A histidine on one of the target's helices stood amid a largely greasy stretch of the binding site, offering hydrogen bonds through both its ring and its backbone. It belonged to an RBR-type E3 ubiquitin transferase from Oncorhynchus mykiss, and the binder was a 64-residue miniprotein with two helices. All structures and outcomes here were computed, so statements about binding are predictions with no measured affinities behind them.

Target sequence: MANNSSPDQGQSQGQGPIANSSPSQPLGQAGAVVASSTQPNVVVYCKLCLSEHPSAATSTLHTCDCVFCTPCLQQYVQLAIREGGGSPVTCPDMACQRTGVLLHSEIACFAPADQVELYQRLEFERGTVPFISISMLVR

Starting binder: QALRNLSKREKLEELIAIIEIYFKYSSRAIKSAKSGEELKRILRRYRKNTREFLRAFEEILKMD

Predicted complex (target, then binder):
């Protein structure tokens, strides 16, 4: 058991991309292979970078279900923290009809700890416990 | 009105995250207050926000 703290050679295994293909396997059996099951790799379009990405490289906002590639969300959240003065971070899709707002756990997921601390300090200093957000939580 | 799509558990988790942030920074503000008037201002704000937190818990308790 090697302790390796650095390389990120994750294998994406799962039901996905393998062309496990023994597609010639008739139904005699085991579906194991079917794994050659041809589940297609799902790709998702990101409106921020205007490109498609595998779904594993994307993130979905809980409140509005909008999906973006994870690097674009990281850049957006970090910019919103830097420029927003502690105001709520909203969904970056300008056409979002559900008016999504990022949860505090999402902000912590997409920004480094020092920026999350800055956001939290600025939010507190605005003096608005997020009354609007709390009201939305309970309605 | 996006927050209406959250489950009861998710609403509670977000409320707790907000409360933890508020307590962290209120505790720092109380420790650094330099006068009794500043401390009274911090405590009035604490009281107001705690009332909002309690109301939010009561509403979540009503949800099925």
């Amino acid at each position: 058991m090697a302790n390796n703290s650095s390389p990120d050679q994750g294998q994406s295994q799962g039901q996905g991309p393998i062309a496990n293909s023994s597609p010639s396997q008739p139904l005699g059996q085991a579906g194991a292979v079917v794994a050659s099951s041809t589940q297609p790799n799902v790709v998702v379009y990101c409106k921020l970078c205007l490109s498609e990405h595998p779904s594993a490289a994307t993130s979905t906002l809980h409140t509005c279900d909008c999906v973006f590639c994870t690097p674009c969300l990281q850049q957006y959240v970090q910019l919103a923290i830097r420029e927003g003065g502690g105001s709520p971070v909203t969904c970056p899709d300008m056409a979002c009809q559900r008016t999504g707002v990022l949860l505090h756990s999402e902000i912590a997921c997409f920004a480094p700890a020092d920026q999350v601390e800055l956001y939290q300090r600025l939010e507190f200093e605005r003096g608005t416990v997020p009354f609007i957000s709390i009201s939305m939580l309970v309605r | 009105q996006a927050l209406r799509n959250l489950s009861k558990r998710e609403k509670l988790e977000e409320l707790i995250a907000i409360i933890e942030i508020y307590f962290k920074y209120s505790s720092r503000a109380i420790k650094s207050a330099k006068s009794g008037e500043e401390l009274k201002r911090i405590l009035r704000r604490y009281r107001k926000n705690t009332r909002e937190f309690l109301r939010a818990f009561e509403e979540i308790l009503k949800m099925d």

The histidine was H104. The binder's first helix ran past it and on to the target's E117 and F124, while the second helix reached F131, I134 and V138. Each candidate carried one or more swaps and was compared with the parent sequence, meaning the best design up to that point.

A2D, in the binder's N-terminal loop, was predicted to be harmless. Alanine had only grazed the target's T63, R98, T99 and V101, whereas aspartate rested against R98 and T99, and binder E10 gained a hydrogen bond to target H62. No salt bridge with R98 appeared, and the swap was not kept.

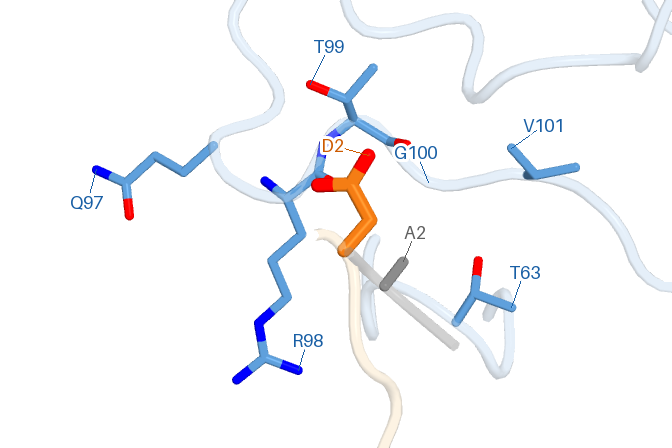
A2D near target T63, R98, T99 and V101, with the old side chain gray, the new one orange and target residues blue. In every panel, a dashed line is a polar contact in that particular model; the description keeps to bonds found in a majority of the models.

With E14S, in the first helix, the modelled interface deteriorated sharply. Glutamate had hydrogen-bonded to the side chain and backbone of target H104 while lying against L103 and L137. The serine variant could not be placed reliably, but so short a side chain probably could not span the same distance.

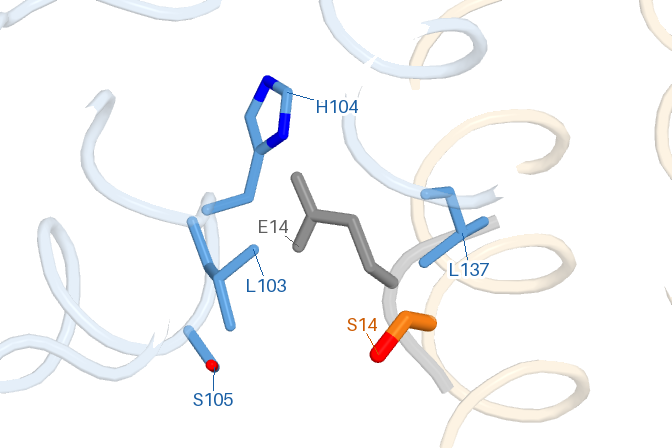
E14S with target L103, H104, S105 and L137.

E10Y, one turn earlier, was predicted to bind more weakly. Glutamate had merely brushed target H62, and the tyrosine variant yielded no trustworthy pose. A bulky ring may have suited this edge poorly, though the contacts could not establish that.

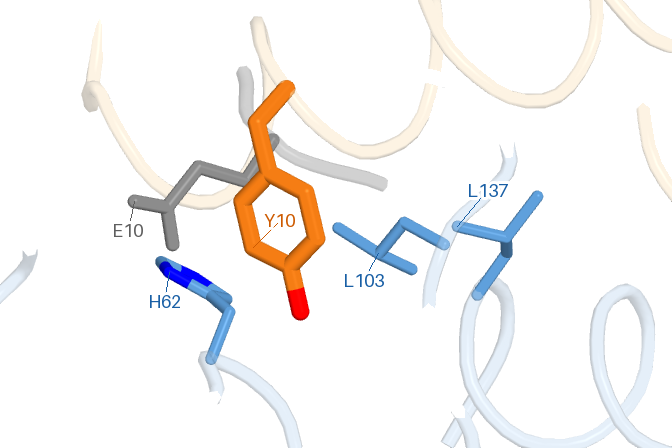
E10Y with target H62, L103 and L137.

Q1Y/R45T left the modelled interface essentially unchanged. At the binder's N-terminus, glutamine had skimmed target R98, and tyrosine found no lasting partner. In the second helix, threonine gave up the arginine's packing on target F124 and its hydrogen bond to that backbone. Those contacts therefore looked dispensable, at least in this pairing, and the parent sequence stayed.

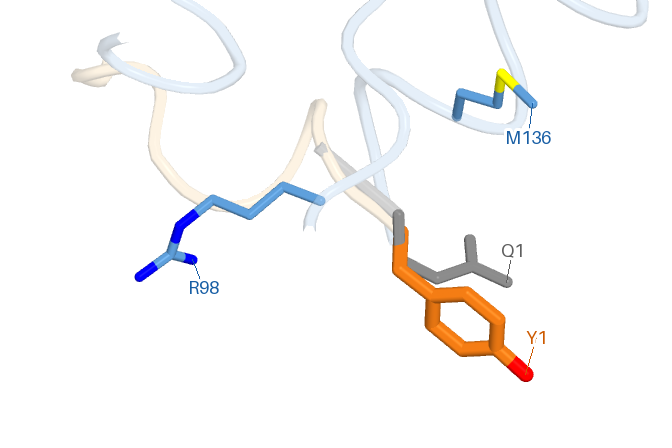
Q1Y with target R98 and M136.

Q1N was predicted to bind more tightly. In place of glutamine's faint touch on target R98, the shorter asparagine lay against M136 and hydrogen-bonded to its backbone. Binder A2 also settled on R98, L3 met V101, and E10 bonded to H62. A small amide apparently seated the loop in a way that neither glutamine nor tyrosine had, and this candidate became the parent sequence.

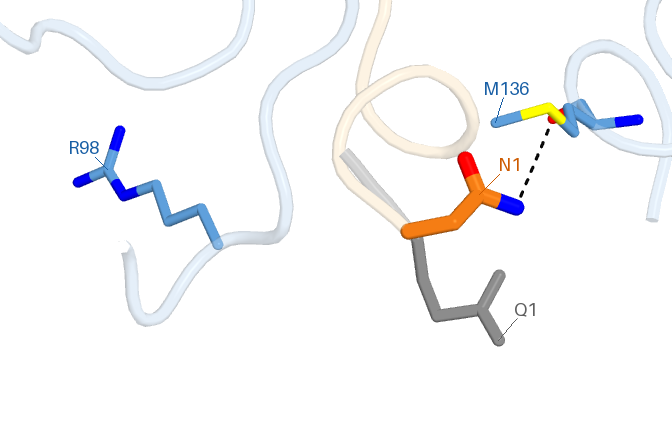
Q1N with target R98 and M136.

The predicted effect of L6F, in the same loop, was strongly negative. Leucine had sat loosely among the target's H62, T63, L103 and L137. Phenylalanine pressed on H62 and T63, but the pose shifted, binder N1 lost its hold on M136, and A2 left T63. The rigid ring seemed to make room for itself by displacing the loop.

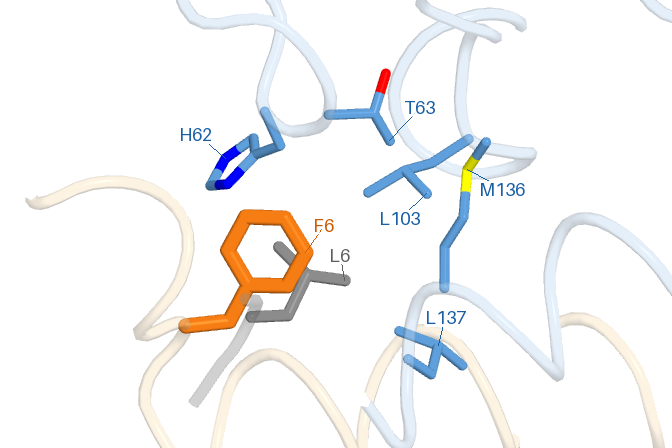
L6F among target H62, T63, L103, M136 and L137.

E52Y/E59G, both in the second helix, was predicted to be harmful. Tyrosine lay on target F131 as glutamate had, while glycine abandoned V138. Binder N1 lost its hydrogen bond to M136, L3 left V101, and L15 left I134. Glycine tends to loosen helices, which offered one explanation, but neither swap was tried alone.

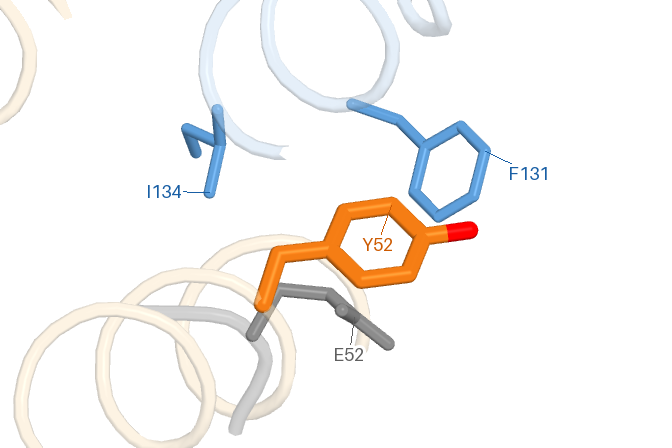
E52Y with target F131 and I134.

The modelled interface deteriorated with I18V, midway along the first helix. Isoleucine had leaned on target H104, whereas valine touched P130, and binder I60 and M63 both came away from V138. Removing a single methylene group may have altered how the two helices sat on the target.

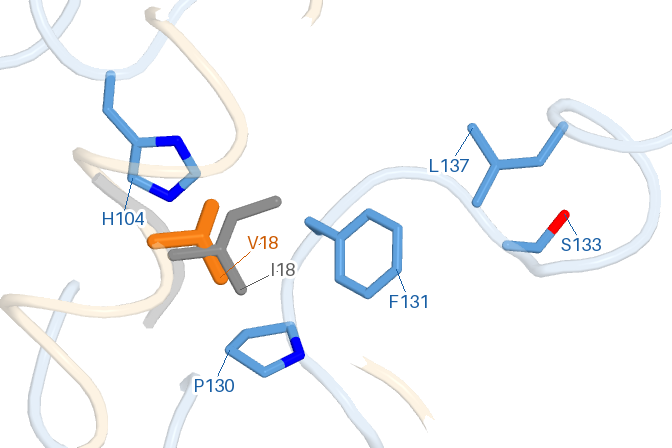
I18V with target H104, P130, F131, S133 and L137.

Y22F, a turn farther on, improved the modelled interface. Both rings rested on target F124, so the hydroxyl was unnecessary for that contact, and a plain hydrocarbon ring probably suited the greasy surroundings better. Binder L6 gained contact with L103 and I18 with I134, although the backbone hydrogen bond from A2 to R98, the contact of R4 with R139 and the bond from E10 to H62 disappeared. F22 joined N1 in the parent sequence.

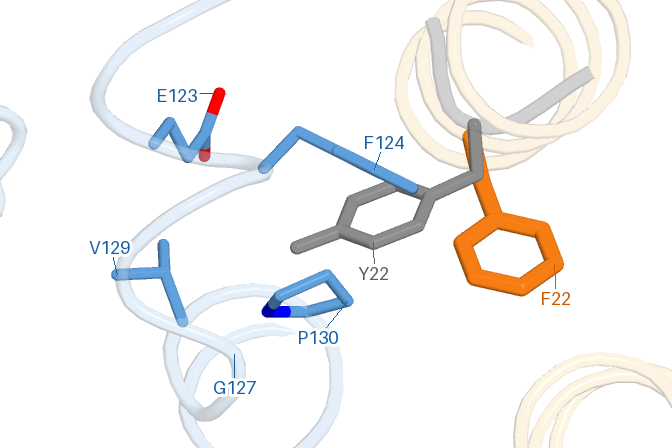
Y22F with target E123, F124, G127, V129 and P130.

S26K, also in the first helix, was predicted to bind far more weakly. Serine had hardly reached target F124, and lysine lay against it. Binder R4 engaged R139 and E10 regained its bond to H62, but L6 left T63, and I18 lost P130 and I134. A long, charged side chain may have levered the helix off its hydrophobic seat, at a cost the peripheral gains could not repay.

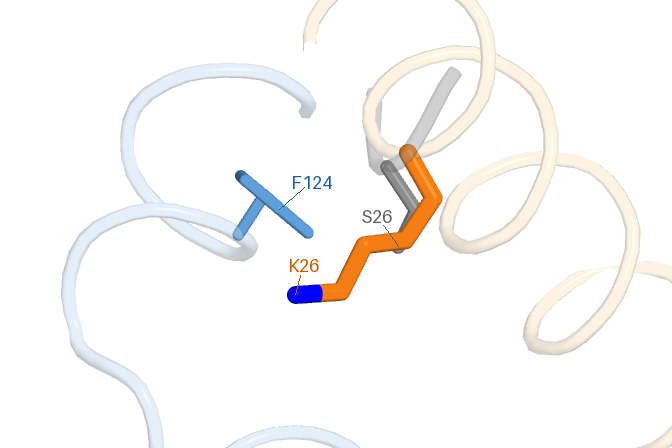
S26K beside target F124.

For K11R, early in the first helix, the predicted effect was neutral. Arginine reproduced lysine's packing on target L137 and its hydrogen bond to that backbone, while binder A2 picked up V101. Either long, basic side chain seemed to serve, and lysine stayed.

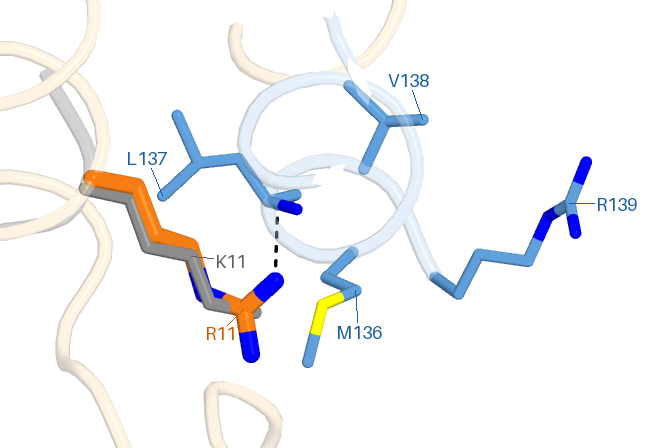
K11R with target M136, L137, V138 and R139.

K48R, in the second helix, was likewise predicted to be harmless. Lysine had only grazed target F131, and arginine made no persistent contact. Binder I18 slipped off I134 and E52 off F131 without evident cost. This swap was not carried forward either.

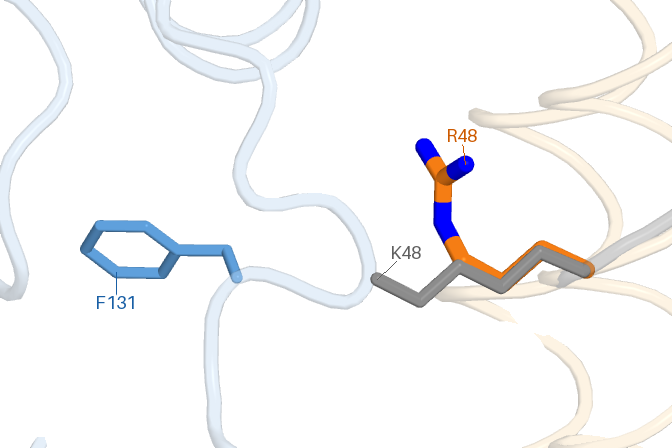
K48R near target F131.

Y25H, in the first helix, was predicted to bind more weakly. Tyrosine had lain across the target's Q120, R121 and F124 while hydrogen-bonding to both the side chain and backbone of E117. Histidine kept the packing but lost the bonds, which suggested that the reach of the tyrosine hydroxyl mattered.

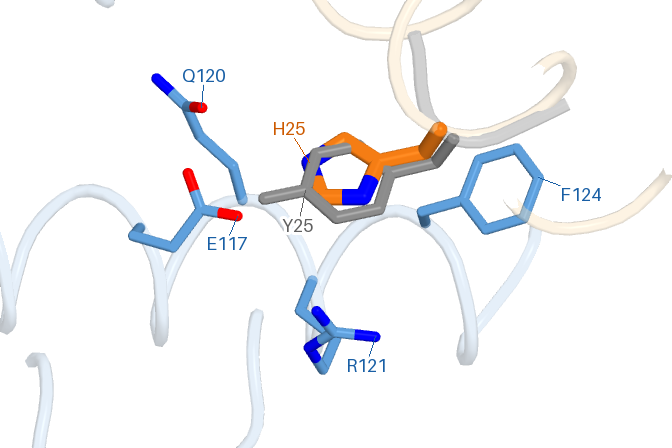
Y25H with target E117, Q120, R121 and F124.

L3V/Y25D was predicted to be very harmful. In the N-terminal loop, valine kept target M136 but exchanged L137 for T63. Aspartate retained only F124 of the tyrosine's partners. Binder K24 traded its salt bridge with E117 for a hydrogen bond to Q120, A29 met F124, I18 left I134, and R28 came close to the similarly charged R121. The result fitted a need for tyrosine at position 25, though valine may have shared the blame.

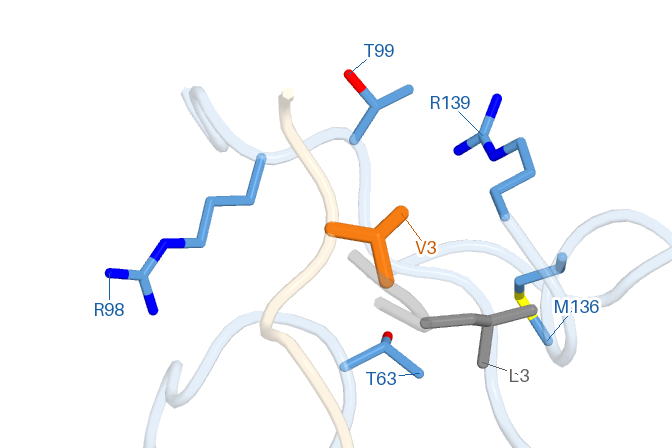
L3V with target T63, R98, T99, M136 and R139, the old binder laid onto the new pose.

With I21A/A56E, the modelled interface deteriorated severely. In the first helix, isoleucine had covered target H104 and Q120, and in the second, alanine had sat just within reach of I134 and V138. No dependable pose emerged for the pair. Lost packing, a charge forced against hydrophobic residues, or both could have been responsible.

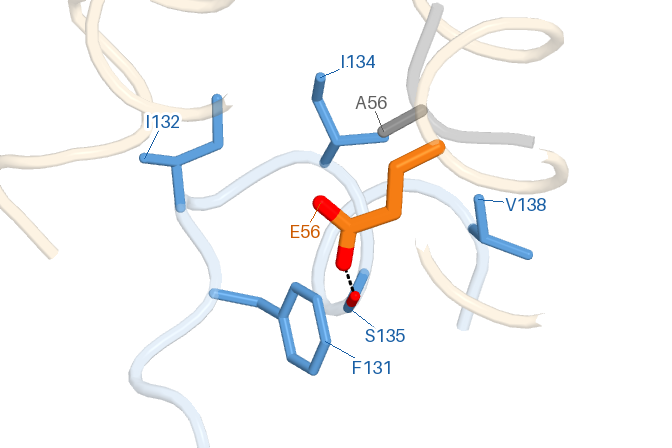
A56E with target F131, I132, I134, S135 and V138.

The predicted effect of E10Q/D64N was positive. Glutamine brushed target H62 just as glutamate had, the binder's C-terminal residue stayed clear of the target in either form, and binder S26 came to rest on F124. Both swaps replaced an acid with an amide of similar size, but the contacts did little to explain the gain or apportion it. Both entered the parent sequence.

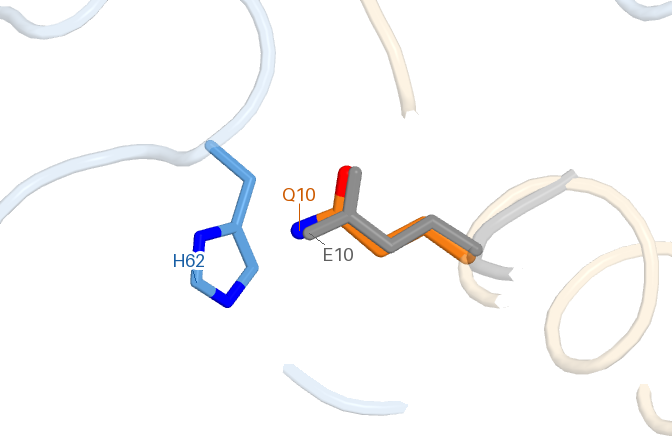
E10Q near target H62.

F53I, in the second helix, was predicted to be harmful. Phenylalanine had packed against target I134, which isoleucine scarcely reached. Binder L3 also left V101, and S26 left F124. Hydrophobicity alone seemed insufficient here without the ring's size.

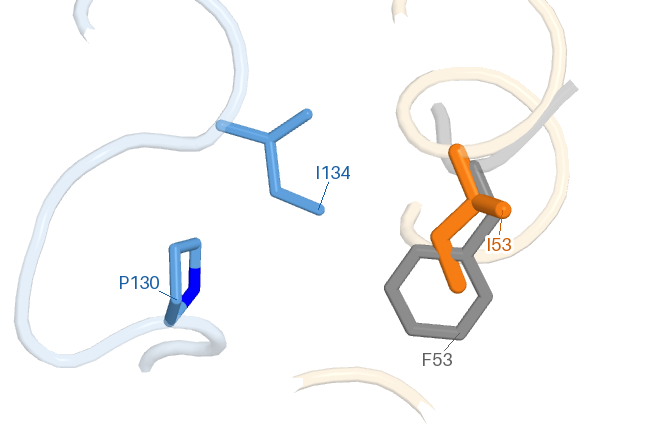
F53I with target P130 and I134.

K24R, in the first helix, was predicted to bind about as tightly as the parent sequence. Lysine's salt bridge with target E117 gave way to a hydrogen bond from arginine to Q120. Binder Y25 lost its bond to the E117 side chain but kept the one to the backbone. This polar network apparently tolerated some rearrangement, and lysine was retained.

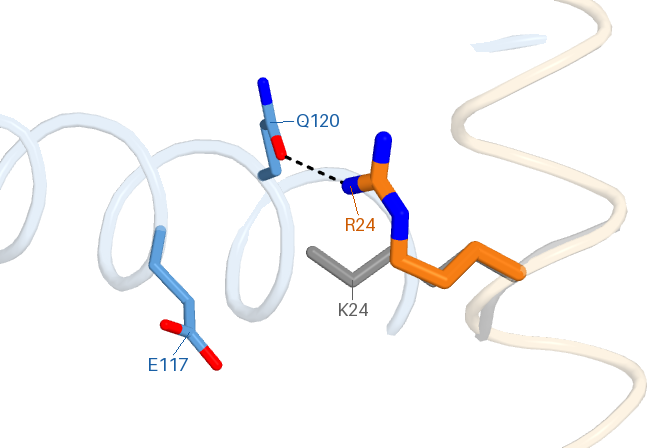
K24R with target E117 and Q120.

The best design overall was Q1N/E10Q/Y22F/D64N, predicted to bind much more tightly than the starting binder and with a confidently modelled interface.

Final binder: NALRNLSKRQKLEELIAIIEIFFKYSSRAIKSAKSGEELKRILRRYRKNTREFLRAFEEILKMN

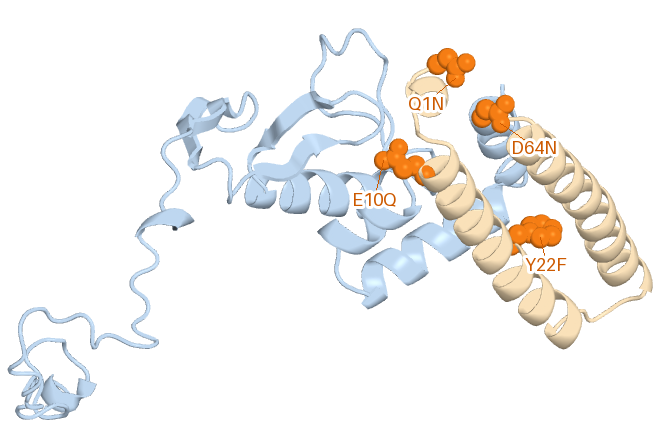
The whole final complex, with the target pale blue, the binder pale orange and side chains that differ from the start as orange spheres.

Taken together, the predictions favored a binder whose first helix carried a few well-fitted polar anchors among hydrophobic side chains. Position 14 needed the reach of glutamate to bond with target H104, and position 25 did best with tyrosine, spanning Q120, R121 and F124 to reach E117. Phenylalanine was preferred at 22 against target F124 and at 53 against I134, as was isoleucine at 18. Binder I21 covered H104 and Q120, though it was never changed alone. Lysine and arginine served about equally at 11, 24 and 48.

At the edges, the predictions favored modest side chains: asparagine at 1, although its contact with target M136 did not persist in the final model, leucine at 6, serine at 26, and amides at 10 and 64 as a pair. They argued against aromatic bulk at 6 or 10, lysine at 26, and shrinking 14, 18, 25 or 53. Glycine at 59 and glutamate at 56 remained suspect only on the evidence of paired swaps.